Client: The target is a lasso peptide biosynthesis PqqD family chaperone from Actinomyces.

Target sequence: MANKKAAPLRVQTDYGEVALAPKSGKYWHLNSTAAQILDELQSGGDARSATDALVATYGISAEQASRDVASTIASLHREGLV

Starting nanobody, numbered sequentially: QVQLVESGGGLVQAGGSLRLSCTASGRTSSIIFTAWFRQAPGKEREFLATVTWSGTSTYYMDSVKGRFTISRDKGKNTVYLQMDSLKPEDTAVYYCTALRVGRDLTEYWGQGTQVTVSS

Backbone model:
């Protein structure tokens, strides 16, 4: 289910990706897993498609990917990034 | 280490315009975002707008969207806030910020410049 809020601004750096949460103006590091999940959600995906993407990228079990996705979406929501 | 110096504040009548400037010096190559905040007397500090240091992406809060424009001059290490259609409720101290990336994220703040909008 797509996020209807303004999308965060995202910048790649030598130290990883940094996102700005639009409503608060706060900055957050994104690790590669979080960045991939956020990419998927912003392309119109959901938790299921993000799970499939992590399985494809990292070769982990669907169960582990699903837990990682759920945890990450919760964090992104708390940070104002979704 | 980054230093930010704001300028361009002052007194202006409602409906008028003012352009704030913020010049960054020091280790500016690792800055990735710049932003403007303001704080009116007795109020919490308010995020207004941001632009990536590359100048390519911007975001504005609804309270200023359509009236304020943030932009960058890469040649001068300067960020601007063009403020149009000013209202008395825009009266505040305006702060420039910059986010520098390294091992940690470091947020730098200027000292602020006063903007006063009279009715």
């Amino acid at each position: 289910m797509a996020n209807k809020k303004a999308a965060p601004l995202r910048v790649q750096t030598d130290y990883g990706e940094v996102a700005l949460a639009p409503k608060s103006g706060k900055y957050w590091h994104l690790n590669s897993t979080a960045a991939q999940i956020l990419d998927e959600l912003q392309s119109g995906g959901d938790a299921r498609s993000a799970t499939d993407a992590l399985v494809a990228t990292y070769g982990i079990s669907a169960e582990q990917a699903s837990r990682d996705v759920a945890s990450t979406i919760a964090s992104l929501h708390r940070e104002g990034l979704v | 280490q980054v230093q930010l110096v704001e300028s361009g504040g002052g007194l202006v009548q409602a409906g008028g315009s003012l352009r704030l400037s913020c010049t960054a010096s020091g280790r500016t190559s690792s800055i990735i975002f710049t932003a403007w905040f303001r704080q009116a007397p007795g109020k919490e500090r308010e995020f207004l707008a941001t632009v990536t240091w590359s100048g390519t992406s911007t975001y504005y809060m609804d309270s200023v969207k359509g009236r304020f424009t943030i932009s960058r001059d890469k040649g001068k290490n300067t960020v601007y806030l063009q403020m149009d259609s000013l209202k008395p409720e825009d009266t505040a101290v305006y702060y420039c910020t910059a986010l520098r990336v390294g091992r940690d994220l470091t947020e730098y703040w200027g000292q602020g410049t006063q903007v006063t909008v009279s009715s």

Consultant: Every structure and outcome here comes from computational prediction, and none is measured in an experiment.

Client: The first trial is T58→V, in the binder's CDR2, where threonine only grazes the target's L9. What happens?

Consultant: The design ranks about level with the start, which remains the template, the design on which the next substitution is made. Valine grazes L9 too. The two side chains have a similar shape, and the hydroxyl seems to matter little here.

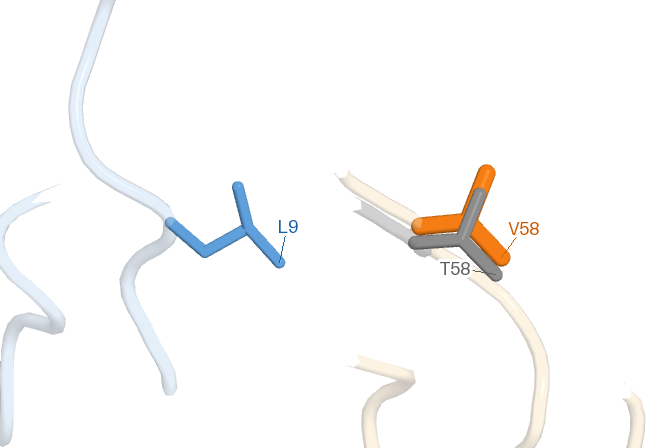
T58→V beside target L9, with the old side chain gray, the new one orange and target residues blue. Only one of the repeated predictions is pictured each time, with dashes for its possible hydrogen bonds; a bond that most other predictions lack is treated as absent in the text.

Client: What about V101→Q in CDR3? The valine rests against the target's T13 and Y15.

Consultant: The modelled interface improves, and Q101 enters the template. Glutamine keeps the T13 contact and hydrogen-bonds to the backbone of target D14, while the backbone of binder R103 gains a hydrogen bond to target H29. A longer side chain with a polar tip probably suits this loop because it can reach backbone groups that valine cannot bond with.

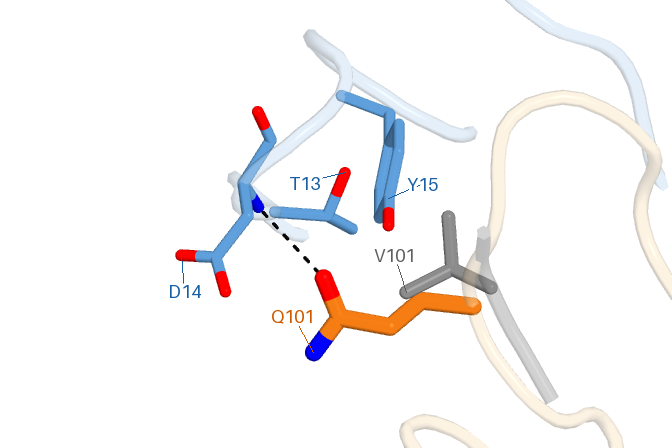
V101→Q with target T13, D14 and Y15.

Client: Also in CDR3, L99 lies against the target's Y27. How does L99→E fare?

Consultant: Predicted binding is weaker, so leucine stays. Glutamate still meets Y27, but contacts shift elsewhere. Binder T50 gains a hydrogen bond to target Y27, and binder Y59 reaches target L20. Meanwhile the binder's I32, F33 and F47 lose the target's V11, L20 and S24, respectively. A charge beside this hydrophobic surface may disturb how the whole nanobody sits.

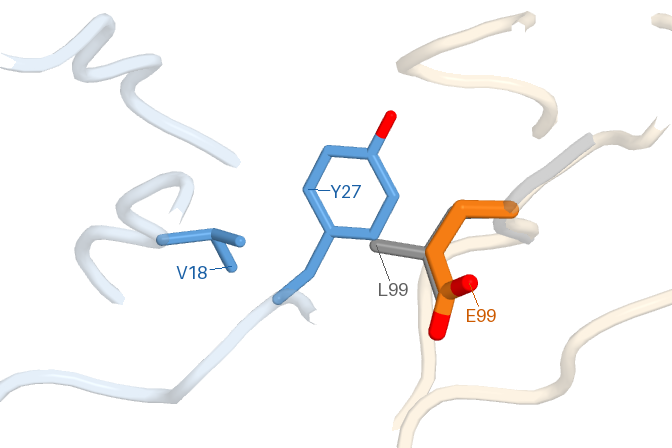
L99→E with target V18 and Y27.

Client: In CDR1, I32 nestles against the target's V11, T13 and V18. What does I32→N do?

Consultant: It ranks far lower and is dropped. The model cannot place the binder reliably, so there are no new contacts to read. Asparagine probably offers too little nonpolar surface for the target's valines, and burying its amide without a partner would be costly.

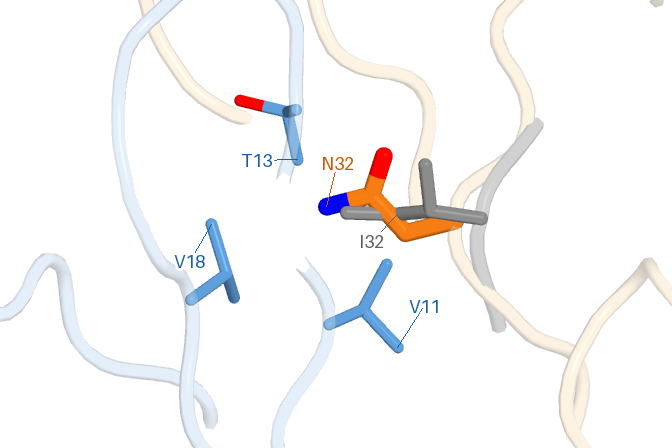
I32→N with target V11, T13 and V18.

Client: And Y59→M in CDR2, where tyrosine touches the target's A6, L9 and P22?

Consultant: The modelled interface deteriorates, and the template keeps tyrosine. Methionine holds on to L9 and P22 and trades A6 for L20, while binder S57 loses its contact with target L9. A flat ring may sit better against the proline than a flexible chain does.

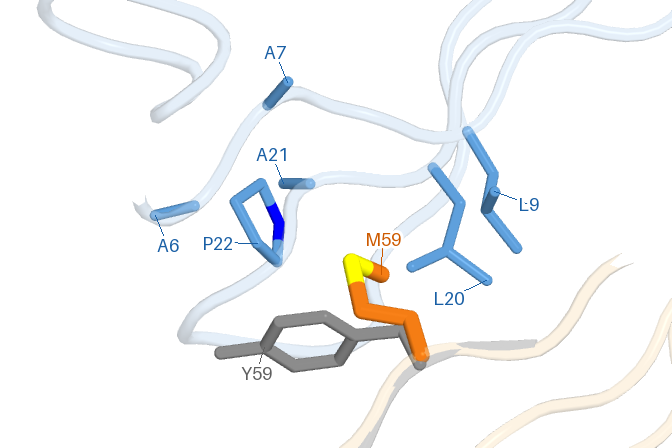
Y59→M with target A6, A7, L9, L20, A21 and P22.

Client: G102 in CDR3 makes only glancing contact with the target's Y15 and H29. What comes of G102→W?

Consultant: It is expected to reduce affinity sharply, and glycine stays. No dependable binding arrangement emerges. There may be no room for an indole ring, or the loop may need backbone angles that only glycine adopts easily.

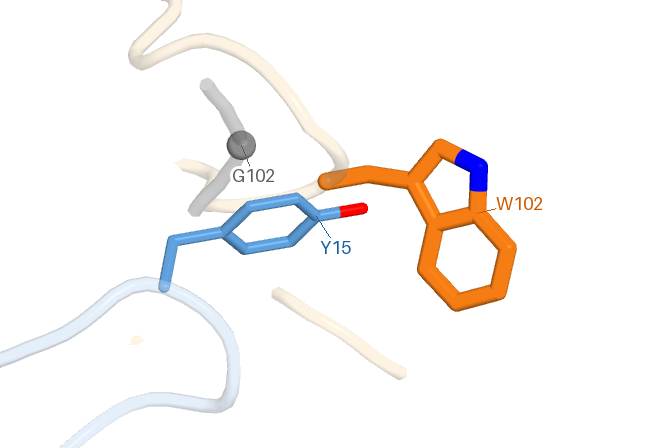
G102→W with target Y15.

Client: Take F33→I/L105→I. In CDR1, F33 covers the target's L9, V11, L20 and Y27. In CDR3, L105 meets the target's V18, Y27, W28 and H29.

Consultant: The pair is predicted to destabilize the complex severely, and neither is kept. The binder's position becomes uncertain. Both sites remain hydrophobic, which suggests that shape matters, but this trial cannot divide the blame between them.

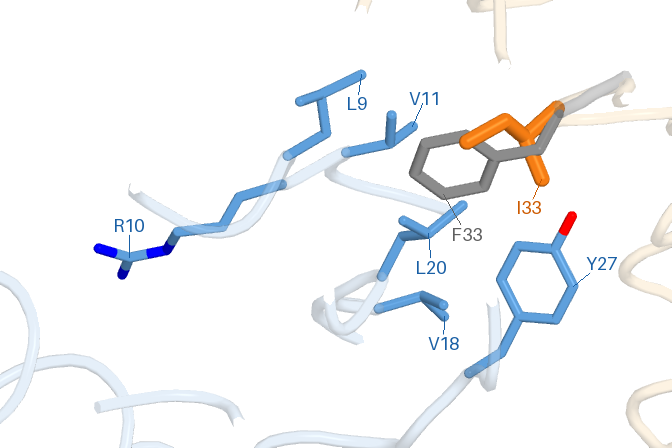
F33→I with target L9, R10, V11, V18, L20 and Y27.

Client: How does I32→T compare with the isoleucine that contacts the target's V11, T13 and V18?

Consultant: Predicted binding is much weaker, with no trustworthy docking, so I32 remains. Threonine branches at the beta carbon as isoleucine does, but it is shorter and carries a hydroxyl. Together with the asparagine result, this suggests that the patch needs enough hydrocarbon to cover it.

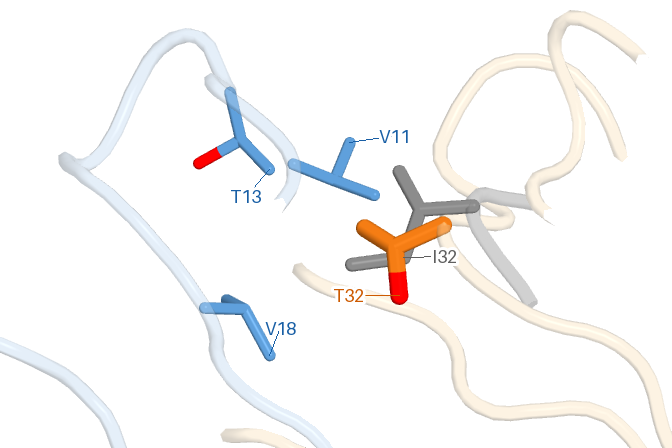
I32→T with target V11, T13 and V18.

Client: What about L105→I alone, at the leucine lying against the target's V18, Y27, W28 and H29?

Consultant: That ranks far lower too, and leucine is retained. The model finds no convincing placement. This substitution is enough to account for the earlier pair's result, leaving the effect of F33→I unknown. Isoleucine has the same atoms as leucine but branches closer to the backbone, which may spoil a close fit against these target strands.

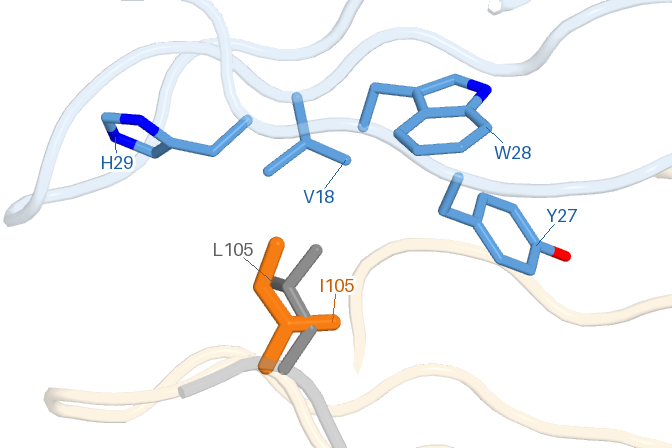
L105→I with target V18, Y27, W28 and H29.

Client: Next is Y59→H, replacing the tyrosine that touches the target's A6, L9 and P22.

Consultant: This is expected to enhance affinity, and H59 joins Q101 in the template. Histidine gives up A6, keeps L9 and P22, and adds a hydrogen bond to the backbone of target P22. It apparently preserves the ring contact that methionine lacks, while bringing a nitrogen within reach of the proline's carbonyl.

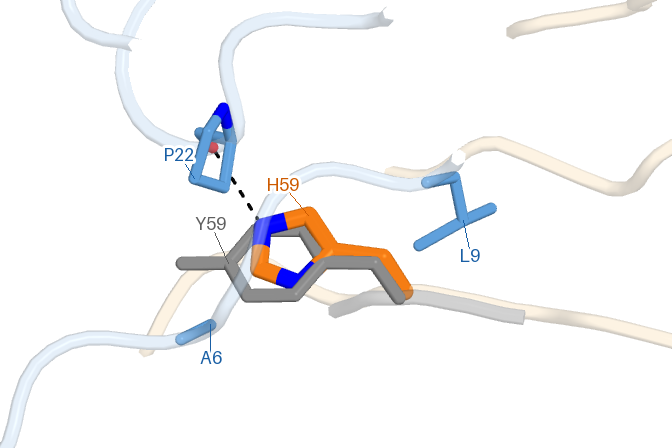
Y59→H with target A6, L9 and P22.

Client: What happens with L105→M, again where leucine meets the target's V18, Y27, W28 and H29?

Consultant: The modelled interface deteriorates badly, leaving the binder without a well-defined position, and the template is unchanged. Methionine is hydrophobic and flexible, but it is unbranched. With isoleucine also disfavored, the site seems to depend on leucine's forked tip.

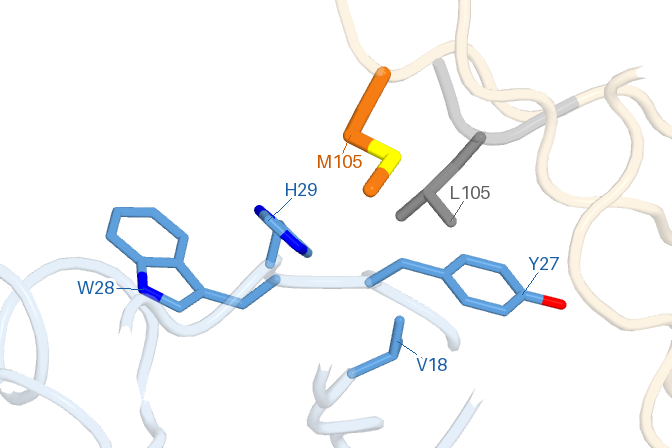
L105→M with target V18, Y27, W28 and H29.

Client: Consider F33→W/T50→I. F33 spans the target's L9, V11, L20 and Y27, and T50 in CDR2 touches the target's L20.

Consultant: Predicted binding is far weaker, and both are discarded. The resulting complex is too uncertain to interpret. Each substitution adds bulk near target L20, so crowding is plausible, though either one could be responsible.

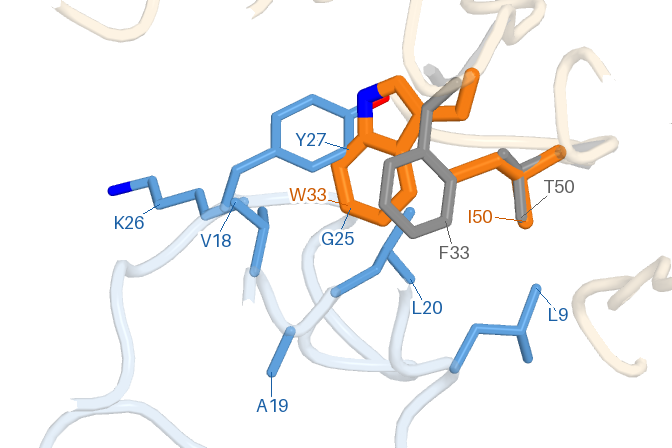
F33→W/T50→I with target L9, V18, A19, L20, G25, K26 and Y27.

Client: And I32→Y/S57→Y? I32 sits against the target's V11, T13 and V18, and S57 in CDR2 against the target's L9.

Consultant: The design ranks much lower, has no reliable binding geometry and is set aside. Tyrosine may be too large for the space I32 fills, in which case that position is limited in size as well as polarity. The simultaneous change at binder position 57 leaves this unproven.

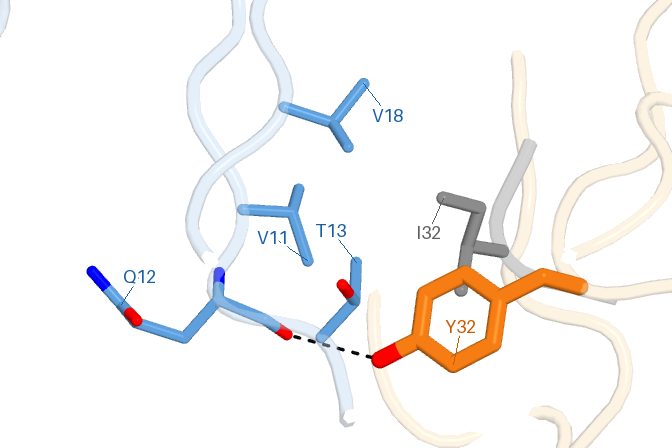
I32→Y with target V11, Q12, T13 and V18.

Client: The template's Q101 touches target T13 and hydrogen-bonds to the backbone of target D14. What does Q101→L give?

Consultant: It is predicted to destabilize the complex greatly, so glutamine stays. The model no longer settles on a placement. Leucine cannot make that hydrogen bond, but neither can the starting valine, which does dock. Leucine's longer nonpolar side chain may therefore also fit poorly against this loop.

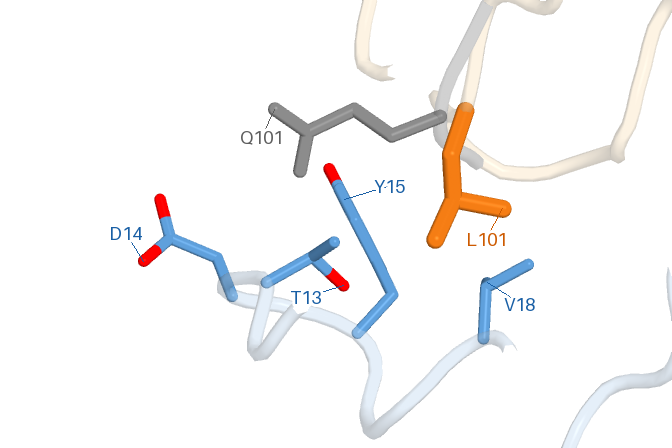
Q101→L with target T13, D14, Y15 and V18.

Client: T97, at the base of CDR3, just brushes the target's Y27. How does T97→I turn out?

Consultant: A large reduction in affinity is expected, with no credible docking, and threonine is kept. So light a contact does not explain the result. The bigger side chain might disturb the way CDR3 is supported.

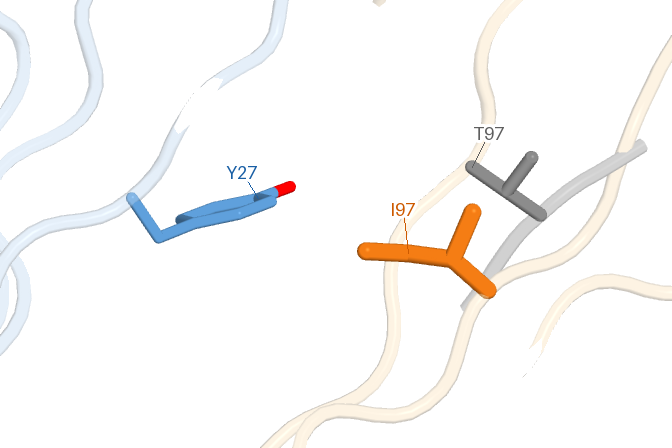
T97→I with target Y27.

Client: What about F33→P/G102→T? F33 contacts the target's L9, V11, L20 and Y27, and the backbone of G102 now hydrogen-bonds to the target's H29.

Consultant: The modelled interface deteriorates drastically, and neither is carried forward. The binder cannot be located with any assurance. Proline removes a broad aromatic surface and constrains CDR1, while threonine restricts a flexible point in CDR3. Either could be enough, and the trial does not separate them.

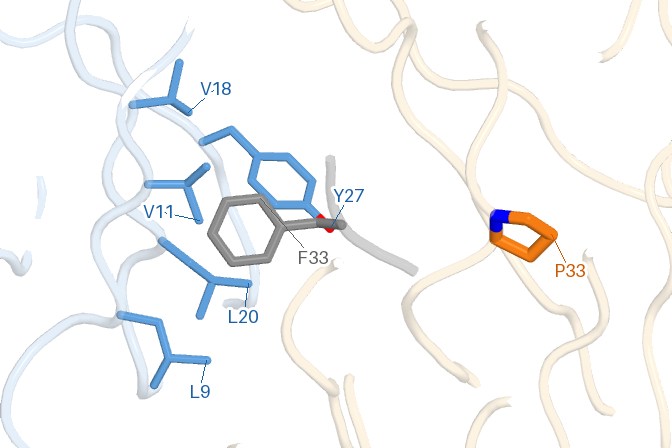
F33→P with target L9, V11, V18, L20 and Y27.

Client: Then L105→T, replacing the leucine against the target's V18, Y27, W28 and H29?

Consultant: It ranks far below the template, again without a dependable arrangement, so L105 stays. Threonine is shorter and more polar, and probably leaves this surface poorly covered. Like isoleucine and methionine, it lacks leucine's branch at the gamma carbon.

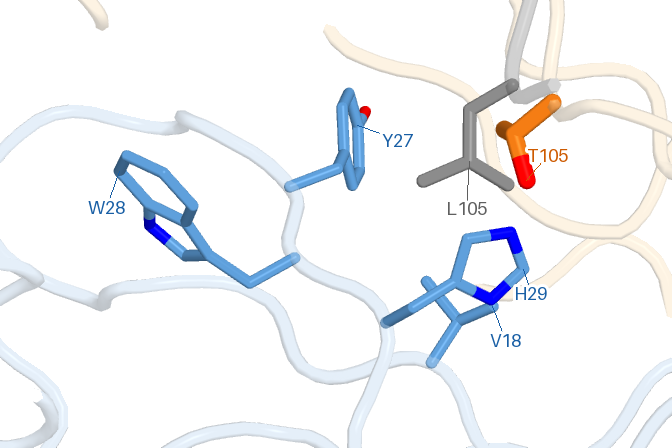
L105→T with target V18, Y27, W28 and H29.

Client: In CDR2, T52 now only skims the target's L9 and V11, and S57 touches L9. What follows from T52→V/S57→R?

Consultant: Predicted binding is stronger, and both enter the template. V52 makes fuller contact with target L9 and V11, while R57 exchanges the L9 contact for a hydrogen bond to the backbone of target R10. Replacing a hydroxyl with a methyl plausibly suits those nonpolar neighbors, and arginine is long enough to reach the strand's backbone. Since they arrive together, neither can be credited alone.

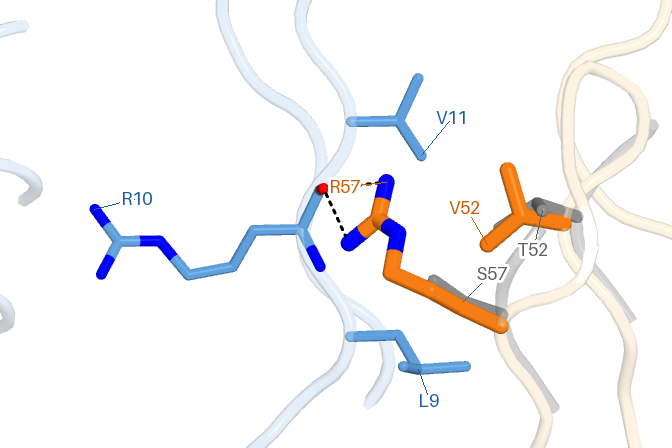
T52→V/S57→R with target L9, R10 and V11.

Client: R103 in CDR3 leans on the target's Y15, and its backbone hydrogen-bonds to the target's H29. What does R103→K do?

Consultant: Predicted binding is essentially unchanged, so the template keeps arginine. Lysine preserves both interactions. That is understandable, since it also has a long, positively charged side chain and the hydrogen bond comes from the backbone.

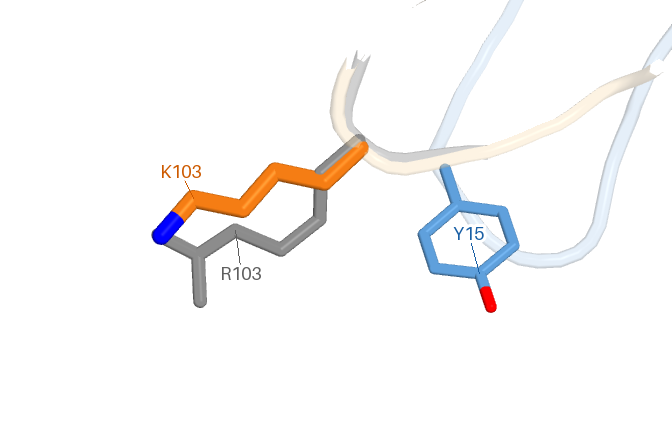
R103→K with target Y15.

Client: Which design ranks highest overall?

Consultant: The one carrying T52→V/S57→R/Y59→H/V101→Q. It ranks far higher than the start, and its interface is predicted with confidence.

Final nanobody: QVQLVESGGGLVQAGGSLRLSCTASGRTSSIIFTAWFRQAPGKEREFLATVVWSGTRTHYMDSVKGRFTISRDKGKNTVYLQMDSLKPEDTAVYYCTALRQGRDLTEYWGQGTQVTVSS

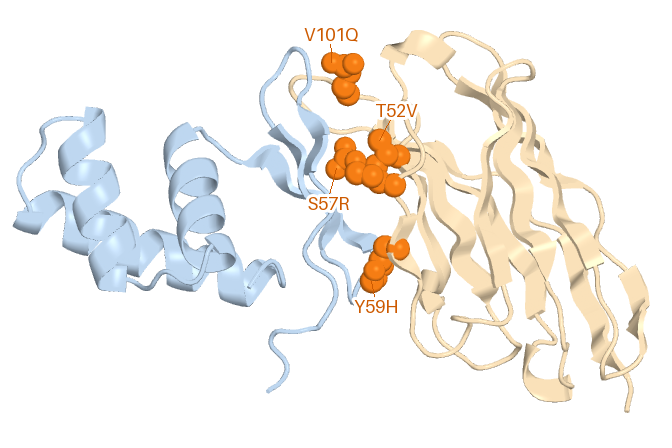
The whole final complex, with the target pale blue, the binder pale orange and the side chains that differ from the start as orange spheres.

Client: So what does this target want from a binder?

Consultant: The predictions favor a closely fitted hydrophobic center over the target's L9, V11, V18, L20 and Y27. On the binder, that means isoleucine at 32, leucine at 99 and especially leucine at 105, where even similar side chains are heavily disfavored. Phenylalanine at 33 spans this center and looks worth keeping, though it is only ever changed alongside another residue. Binder T50 and V52 add to the packing, and the framework's F47 and M61 cover the target's K23 to G25 stretch.

Around that center, the predictions favor polar side chains that reach the target's backbone: binder Q101 to target D14, H59 to P22 and, in combination with V52, R57 to R10. The binder's backbone at G102 and R103 bonds to target H29. Binder position 103 accepts arginine or lysine, and 58 accepts threonine or valine.

They argue against small polar residues at binder position 32, glutamate at 99, methionine at 59, leucine at 101 and any reshaping of L105. They also disfavor isoleucine at 97 and tryptophan at 102, so a position that makes little contact is not necessarily free to grow.